The target is a type II toxin-antitoxin system PemK/MazF family toxin.

Target sequence: MMSGTQFRQGDVLLVPVPFSNLKDAKQRPALVISSTARNSRVEDMVICGITSNIKDEPYSVMLEQKDLAEGTLHFLSRIKADKLFTIHKAIVIRKLGRVNTTVLEQVKEEVRKVIA

Starting antibody Fv, numbered sequentially along each chain (H: marks heavy-chain residues, L: light-chain residues, and target residues have no prefix): VH: DVQLQESGPSLVKPSQTLSLTCSVTGDSVDSNLWSWIRKFPGNRLEYMGYVNLFGVTVYNPSLKSRISITRDTSKNQYYLDLNSVTTEDTATYYCANDDLDYWGQGTLVTVSA VL: DIVLTQSPATLSVTPGNSVSLSCRASQSVEYDLHWYQQKSHESPRLLIKYADQRASGIPSRFSGSGSGTDFTLSINSVETEDFGMYFCQQGYYVLTTFGGGTKLEIK

Here is the predicted structure of the unmutated complex.
């Protein structure tokens, strides 16, 4: 069922939090930060959390409608480069869109700072 | 524009399986998340569940193991099966897309002896 | 389960007057609260998404507000085509739920 779906670096997905009991799970947007090459080879991905709390904090990048190459942003948001998770592709609820290259590179730089 | 249309029987006997079809045009069944919702007499809405782009299903726990949502990508349709129905399952059944902004016209299913 | 409580159950109004409809969530749904209109013999129609964003084609007399647990749908200068049922719906949790509805009727 999942073998035909590809996720690219920069995709914005809807994922459950937590996913162990779906009826009680929240569903939250997240940015795919792992490379498209890795995503095509393995069944998990690395994602960053996205929050509607727009308070300016370290390791985060503002996300506005103009920063999407695809899809619709419902809220002014921030991508939290320090909220990294490994998830299995199968838990993805649906695709919401993609960020543009400018925002993607900004987030990757913030991730670098987190692990430098 | 996405269009959805429900089809199936309007009358089902208790203990039987209620089976409905949703025909989708303007989008692919295997590229999105698709929902079933029902409205009871008295205007209460109940979200029944979905099937997503991977074929993964999530069901309202109130329906327990009675519900099954499946799809046929070659026909661009998805389906509702509700087993062991009672008169309490009498409702108007709707199919809808992921954002719940496109709905079918609804089909009234009456469960009676 | 997230319970959405709508009040009042029925609201009678003379066309031209303004009304407010309430939806209260049993726990926070942040801004993931949506409003639907359903007229007799029709499917639900999305009016407001994400608490305060009008859906495409919805007249400006409809507006929404609120966050967290308390939400309001406002209709300025109610028109005769506005009578019917109104439902709120939360999408914050994987399992979505609807409110019990408010019937808007002519006074």
């Amino acid at each position: 069922m999942m073998s035909g779906t590809q996720f690219r670096q920069g995709d914005v997905l809807l994922v459950p939090v937590p996913f162990s009991n779906l009826k009680d799970a929240k569903q939250r947007p997240a940015l795919v930060i792992s490379s498209t090459a890795r995503n095509s080879r393995v069944e998990d991905m690395v994602i960053c959390g996205i929050t509607s709390n727009i308070k300016d904090e370290p390791y985060s990048v503002m996300l506005e409608q103009k920063d999407l190459a695809e899809g619709t942003l419902h809220f002014l948001s921030r991508i939290k480069a320090d909220k990294l998770f490994t998830i299995h592709k199968a838990i993805v609820i649906r695709k919401l869109g993609r960020v543009n290259t400018t925002v993607l590179e900004q987030v990757k730089e913030e991730v670098r700072k987190v692990i430098a | 524009d996405v269009q959805l249309q429900e089809s199936g029987p309007s009358l089902v006997k208790p203990s039987q399986t209620l089976s409905l079809t949703c025909s989708v045009t303007g989008d692919s069944v295997d590229s999105n998340l698709w929902s079933w919702i029902r409205k009871f007499p008295g205007n209460r809405l109940e979200y029944m569940g979905y099937v997503n782009l991977f074929g993964v299903t999530v069901y309202n726990p109130s329906l327990k193991s009675r519900i099954s949502i499946t799809r046929d990508t070659s026909k661009n349709q998805y389906y509702l099966d509700l087993n062991s129905v009672t008169t309490e399952d009498t409702a108007t059944y709707y199919c809808a897309n992921d954002d719940l902004d496109y709905w079918g016209q609804g089909t009234l299913v009456t469960v009676s002896a | 389960d997230i319970v959405l409580t709508q009040s009042p159950a029925t609201l009678s109004v003379t066309p031209g007057n303004s009304v407010s409809l309430s939806c209260r969530a049993s726990q926070s749904v942040e801004y993931d609260l949506h409003w639907y209109q359903q007229k007799s013999h029709e499917s639900p129609r999305l009016l407001i998404k994400y608490a305060d964003q009008r859906a495409s084609g919805i007249p400006s007399r409809f507006s929404g507000s609120g966050s967290g647990t308390d939400f309001t749908l406002s209709i300025n200068s109610v028109e005769t085509e506005d009578f019917g049922m109104y439902f709120c719906q939360q999408g914050y949790y994987v399992l979505t739920t609807f409110g019990g509805g408010t019937k808007l009727e002519i006074k």

All structures here are modeled, so every effect on binding is a prediction and not a measurement.

The first variant is L:Tyr93→Asp, and the predicted result is a large loss of binding relative to the starting design, which serves as the baseline. L:Tyr93, in CDR-L3, packs against Lys26 of the target. Aspartate might seem a natural partner for a lysine, but the variant yields no reliable model of the complex, so there are no new contacts to inspect. A plausible inference is that the site depends on the broad surface of the ring, which a short carboxylate cannot supply. The tyrosine stays.

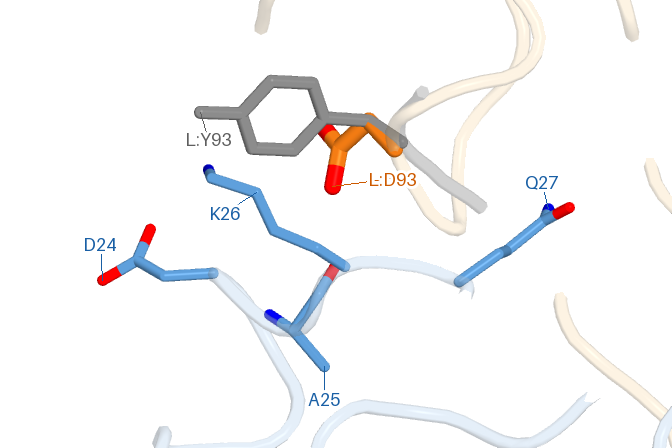
L:Tyr93→Asp beside target residues Asp24, Ala25, Lys26 and Gln27, with the old side chain in gray, the new one in orange and the target in blue. Throughout, dashed lines are the polar contacts of just the one model drawn; the text follows the consensus of the predictions, so the two can differ.

Carrying L:Gly91→Ser/L:Tyr92→Leu, the binder is predicted to improve on the baseline. Both CDR-L3 positions keep their backbone hydrogen bonds to Gln27, and leucine packs against Lys26 as tyrosine did. The new contact is elsewhere: L:Glu30, in CDR-L1, gains a salt bridge with Lys26. The smaller leucine may leave room for that pair to meet, or serine may steady the loop, but the two effects cannot be separated. Both substitutions enter the baseline.

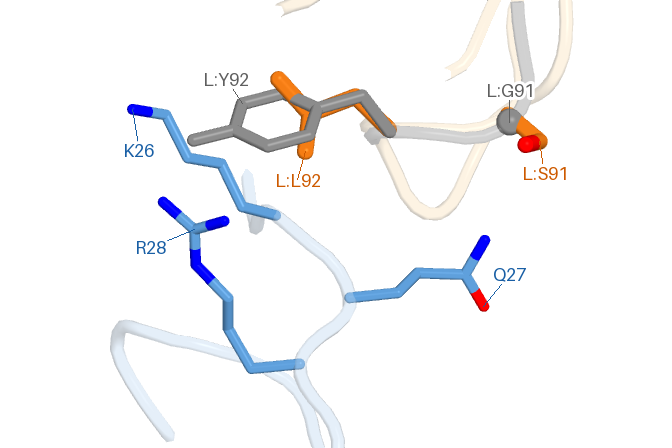
L:Gly91→Ser/L:Tyr92→Leu with target residues Lys26, Gln27 and Arg28.

With H:Asn52→Thr/L:Leu92→Phe, the binder is expected to grip the target less well. H:Asn52, in CDR-H2, hydrogen-bonds to the backbone of Val92 and Ile93, whereas the shorter threonine only grazes them. L:Phe92 preserves the packing on Lys26 and the backbone bond to Gln27, yet L:Glu30 loses salt bridges to Lys26 and Arg28, and H:Leu33 no longer packs against Arg94. This fits the idea that a ring at L:92 hinders the neighboring charge pairs, although the lost asparagine bonds could equally explain the decline. Neither substitution is kept.

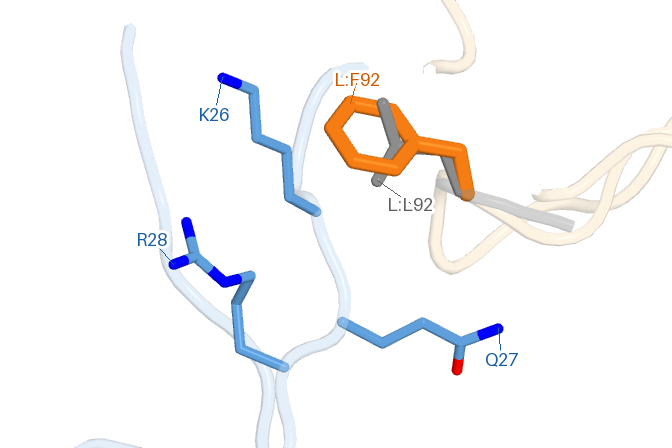
L:Leu92→Phe with target residues Lys26, Gln27 and Arg28.

The H:Leu33→Met/H:Phe54→Asn variant looks, in the model, like neither a better nor a worse binder than the baseline. In CDR-H1, methionine maintains the packing on Arg94 and also reaches Ile93. In CDR-H2, phenylalanine's packing against Thr5 and Phe7 gives way to asparagine hydrogen bonds with Thr5 and the Lys89 backbone, while the H:Leu53 backbone picks up a bond to Thr5. The polar contacts may roughly repay the lost nonpolar ones, though opposing effects of the two substitutions are also possible. The baseline is unchanged.

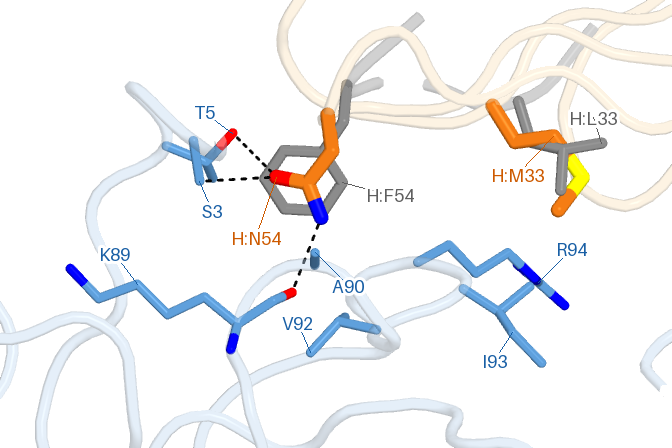
H:Leu33→Met/H:Phe54→Asn with target residues including Thr5, Lys89, Ile93 and Arg94.

Variant L:Tyr50→Ser/L:Leu92→Ala behaves as a compromised binder in the prediction. L:Tyr50, in CDR-L2, lies against both His74 and Phe75 in a target loop, and serine retains only the His74 contact. L:Ala92 still makes the backbone bond to Gln27 but is too short to pack against Lys26. Each substitution thus gives up side-chain packing, which probably accounts for the loss, in unknown shares. Both are set aside.

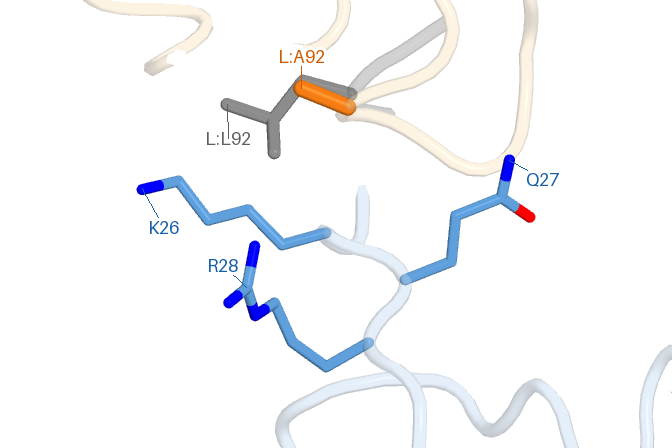
L:Leu92→Ala with target residues Lys26, Gln27 and Arg28.

If H:Tyr50→Asp/L:Tyr93→Asn is introduced, the computed verdict is severe impairment. In the baseline, H:Tyr50 of CDR-H2 makes only marginal contact with Ile93, while L:Tyr93 packs against Ala25 and Lys26 and bonds through its backbone to Gln27. The variant has no dependable bound arrangement. A small polar residue at L:93 has again accompanied a large loss, this time without a charge, which is consistent with a need for the ring. The new heavy-chain carboxylate may do harm of its own, however. Both tyrosines remain.

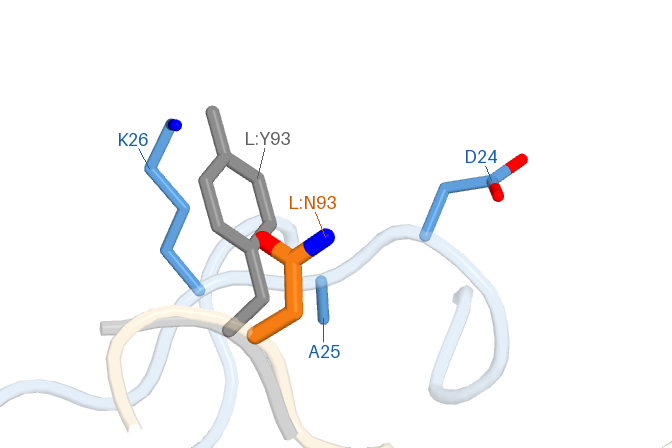
L:Tyr93→Asn with target residues Asp24, Ala25 and Lys26.

For H:Phe54→Leu, the prediction is a gain in binding over the baseline. Phenylalanine packs against Thr5 and Phe7; leucine keeps Phe7 and exchanges Thr5 for Ala90. As this is a lone substitution, the gain belongs to it. A branched aliphatic side chain seems to fit the nonpolar surface of Phe7 and Ala90 better than a flat ring does. H:Leu54 joins the baseline.

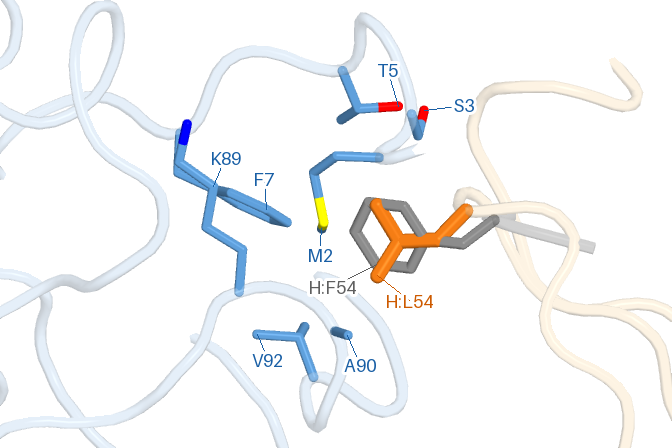
H:Phe54→Leu with target residues including Thr5, Phe7 and Ala90.

Carrying H:Asn32→Asp/H:Val58→Leu, the binder is essentially unchanged in predicted binding. Position H:32, in CDR-H1, has no persistent contact with the target as either residue. At H:58, in CDR-H2, leucine packs against Leu22 just as valine does. The backbone bond from L:Tyr93 to Gln27 drops out, with no evident net cost. The pair is not adopted.

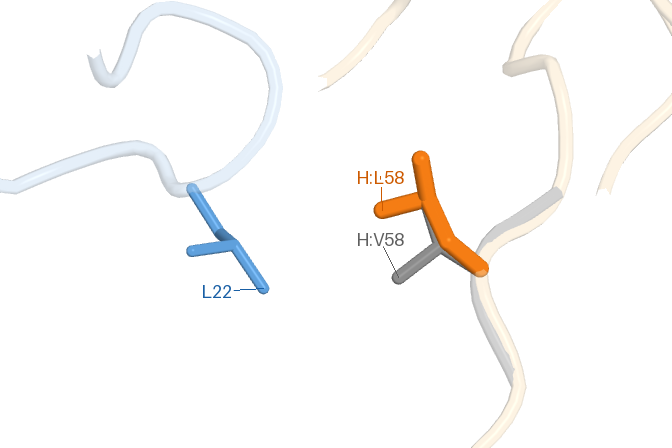
H:Val58→Leu with target residue Leu22.

With H:Asn52→Glu, the modeled binder grips the target far more weakly, and no credible complex emerges. The asparagine amide can donate hydrogen bonds to backbone carbonyls, which suits its place against Val92 and Ile93. Glutamate is longer, charged and normally unable to donate. Together with the earlier threonine variant, this suggests that the site needs both the reach and the bonding pattern of asparagine, which is retained.

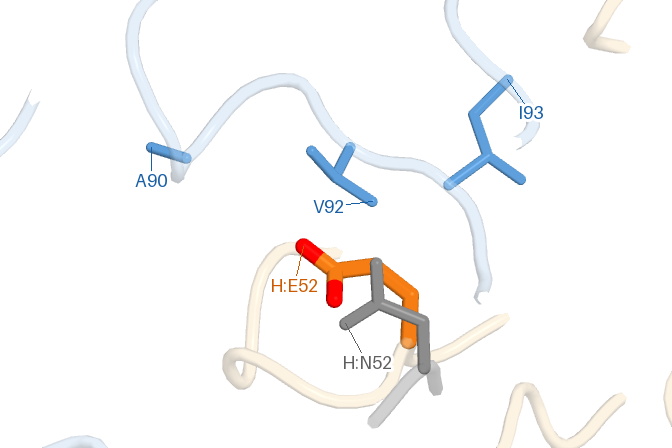
H:Asn52→Glu with target residues Ala90, Val92 and Ile93.

The H:Leu33→Asp/H:Leu54→Gln variant is predicted to be a much worse binder than the baseline. H:Leu33 packs against Ile93 and Arg94, and H:Leu54 against Phe7 and Ala90; with both made polar, the model finds no convincing way to bind. An amide at H:54 was tolerated earlier alongside H:Met33, so suspicion falls more on placing aspartate against Ile93, even with an arginine nearby. This variant does not isolate that effect. Both leucines stay.

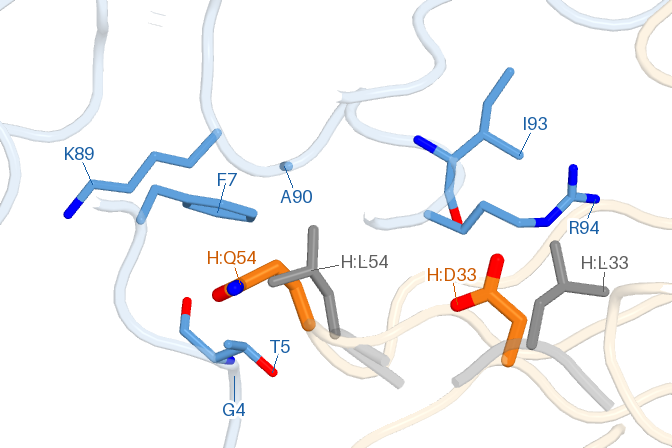
H:Leu33→Asp/H:Leu54→Gln with target residues including Phe7, Ala90, Ile93 and Arg94.

Variant H:Asp99→Lys/L:Tyr50→Glu is modeled as a badly compromised binder. H:Asp99, in CDR-H3, forms a salt bridge with Arg94, whereas lysine brings a like charge and hardly contacts it. L:Glu50 still packs against His74 and Phe75 and adds a hydrogen bond to His74. L:Gln53 also gains contacts with His74, while L:Val94 loses its packing on Leu22. Since the contacts around His74 survive, the charge reversal at Arg94 is the likelier cause, though this remains an inference. Neither substitution goes forward.

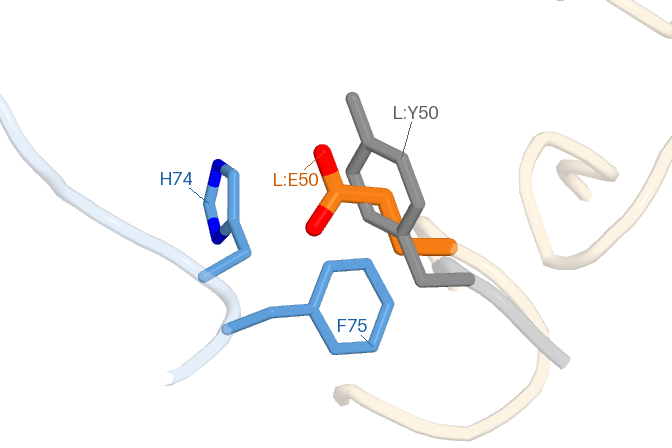
L:Tyr50→Glu with target residues His74 and Phe75.

If H:Asp98→Ser is introduced, binding is expected to stay about the same. This CDR-H3 aspartate both packs against Arg94 and forms a salt bridge with it. Serine keeps the packing and offers a hydrogen bond instead, and H:Leu53 gains a contact with Phe7. The charge at H:98 appears dispensable, perhaps because H:Asp99 is still there to pair with the arginine. The baseline keeps its aspartate.

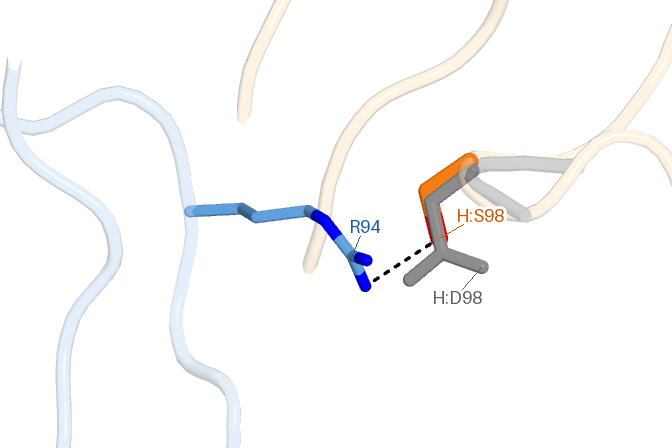
H:Asp98→Ser with target residue Arg94.

Examined alone, H:Val58→Leu gives predicted parity with the baseline. Both side chains pack against Leu22, and the extra carbon finds no new partner. This agrees with the earlier double variant and suggests that either aliphatic residue serves here. Valine remains.

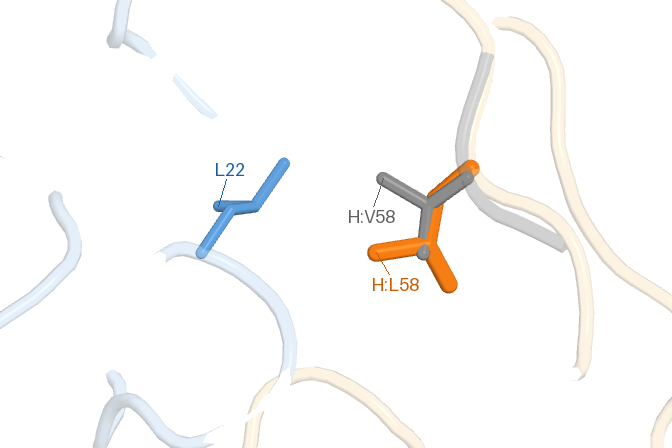
H:Val58→Leu with target residue Leu22.

Carrying H:Asp98→Pro, the binder shows no real change in computed binding. Proline packs against Arg94 but makes neither the salt bridge of aspartate nor the hydrogen bond of serine. Packing is what all three residues share, so a polar interaction from this position seems unnecessary. The substitution is not taken up.

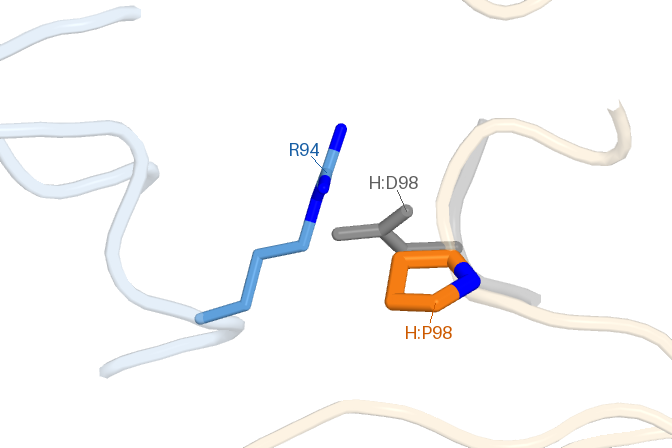
H:Asp98→Pro with target residue Arg94.

With H:Leu53→Pro, the binder is predicted to hold the target less well. Leucine, in CDR-H2, packs against Lys95. Proline loses that contact and only brushes Met2, Ser3, Thr5 and Ile93, and in the light chain L:Tyr93 no longer packs against Ala25. Beyond the lost packing, proline's constrained backbone may distort the loop that presents H:Asn52 and H:Leu54. The leucine is kept.

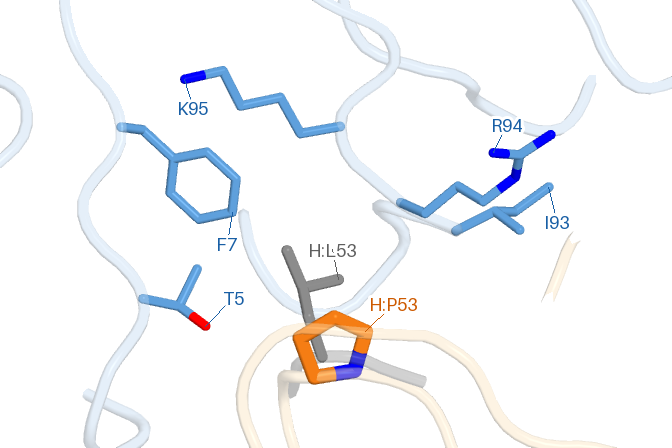
H:Leu53→Pro with target residues including Thr5, Ile93 and Lys95.

The best design overall carries H:Phe54→Leu/L:Gly91→Ser/L:Tyr92→Leu. It is predicted to bind far better than the starting design, and its interface is modeled with confidence.

Final sequence: VH: DVQLQESGPSLVKPSQTLSLTCSVTGDSVDSNLWSWIRKFPGNRLEYMGYVNLLGVTVYNPSLKSRISITRDTSKNQYYLDLNSVTTEDTATYYCANDDLDYWGQGTLVTVSA VL: DIVLTQSPATLSVTPGNSVSLSCRASQSVEYDLHWYQQKSHESPRLLIKYADQRASGIPSRFSGSGSGTDFTLSINSVETEDFGMYFCQQSLYVLTTFGGGTKLEIK

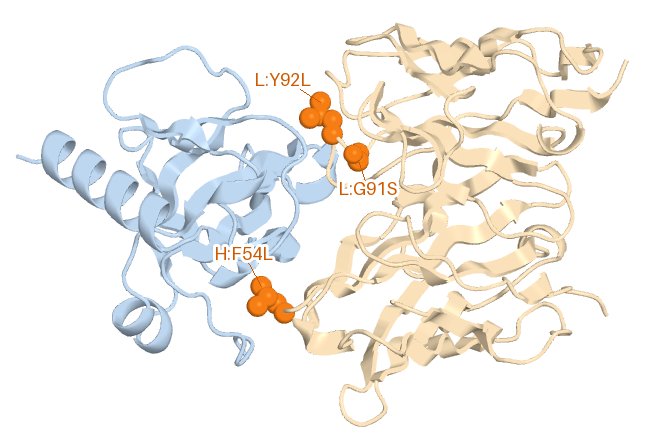
The whole final complex, with the target in pale blue, the binder in pale orange and the side chains that differ from the start as orange spheres.

On the heavy chain, the predictions favor asparagine at H:52 to bond with the backbone of Val92 and Ile93, surrounded by nonpolar side chains: leucine or perhaps methionine at H:33 against Ile93 and Arg94, leucine at H:53 against Lys95, and leucine at H:54 against Phe7 and Ala90. They also favor keeping the H:Asp99 salt bridge to Arg94. There is more freedom at H:98, which accepts aspartate, serine or proline, and at H:58, where valine or leucine covers Leu22.

On the light chain, they favor a CDR-L3 whose backbone bonds to Ala25 and Gln27, with L:Ser91 and L:Leu92 as a pair, tyrosine at L:93 over Asp24 to Lys26, and L:Val94 against Leu22. In the final model, L:Glu30 pairs with Lys26 and Arg28, L:Tyr31 packs against Phe75, L:Tyr50 covers His74 and Phe75, and L:Gln53 bonds to the His74 backbone.

The clearest things to avoid, according to the predictions, are aspartate at L:93, glutamate at H:52 and proline at H:53. Paired substitutions also argue, less directly, against a positive charge facing Arg94, aspartate at H:33, and very small side chains at L:50 and L:92. A nearby lysine or arginine on this target is not reason enough to replace a packing side chain with an acid.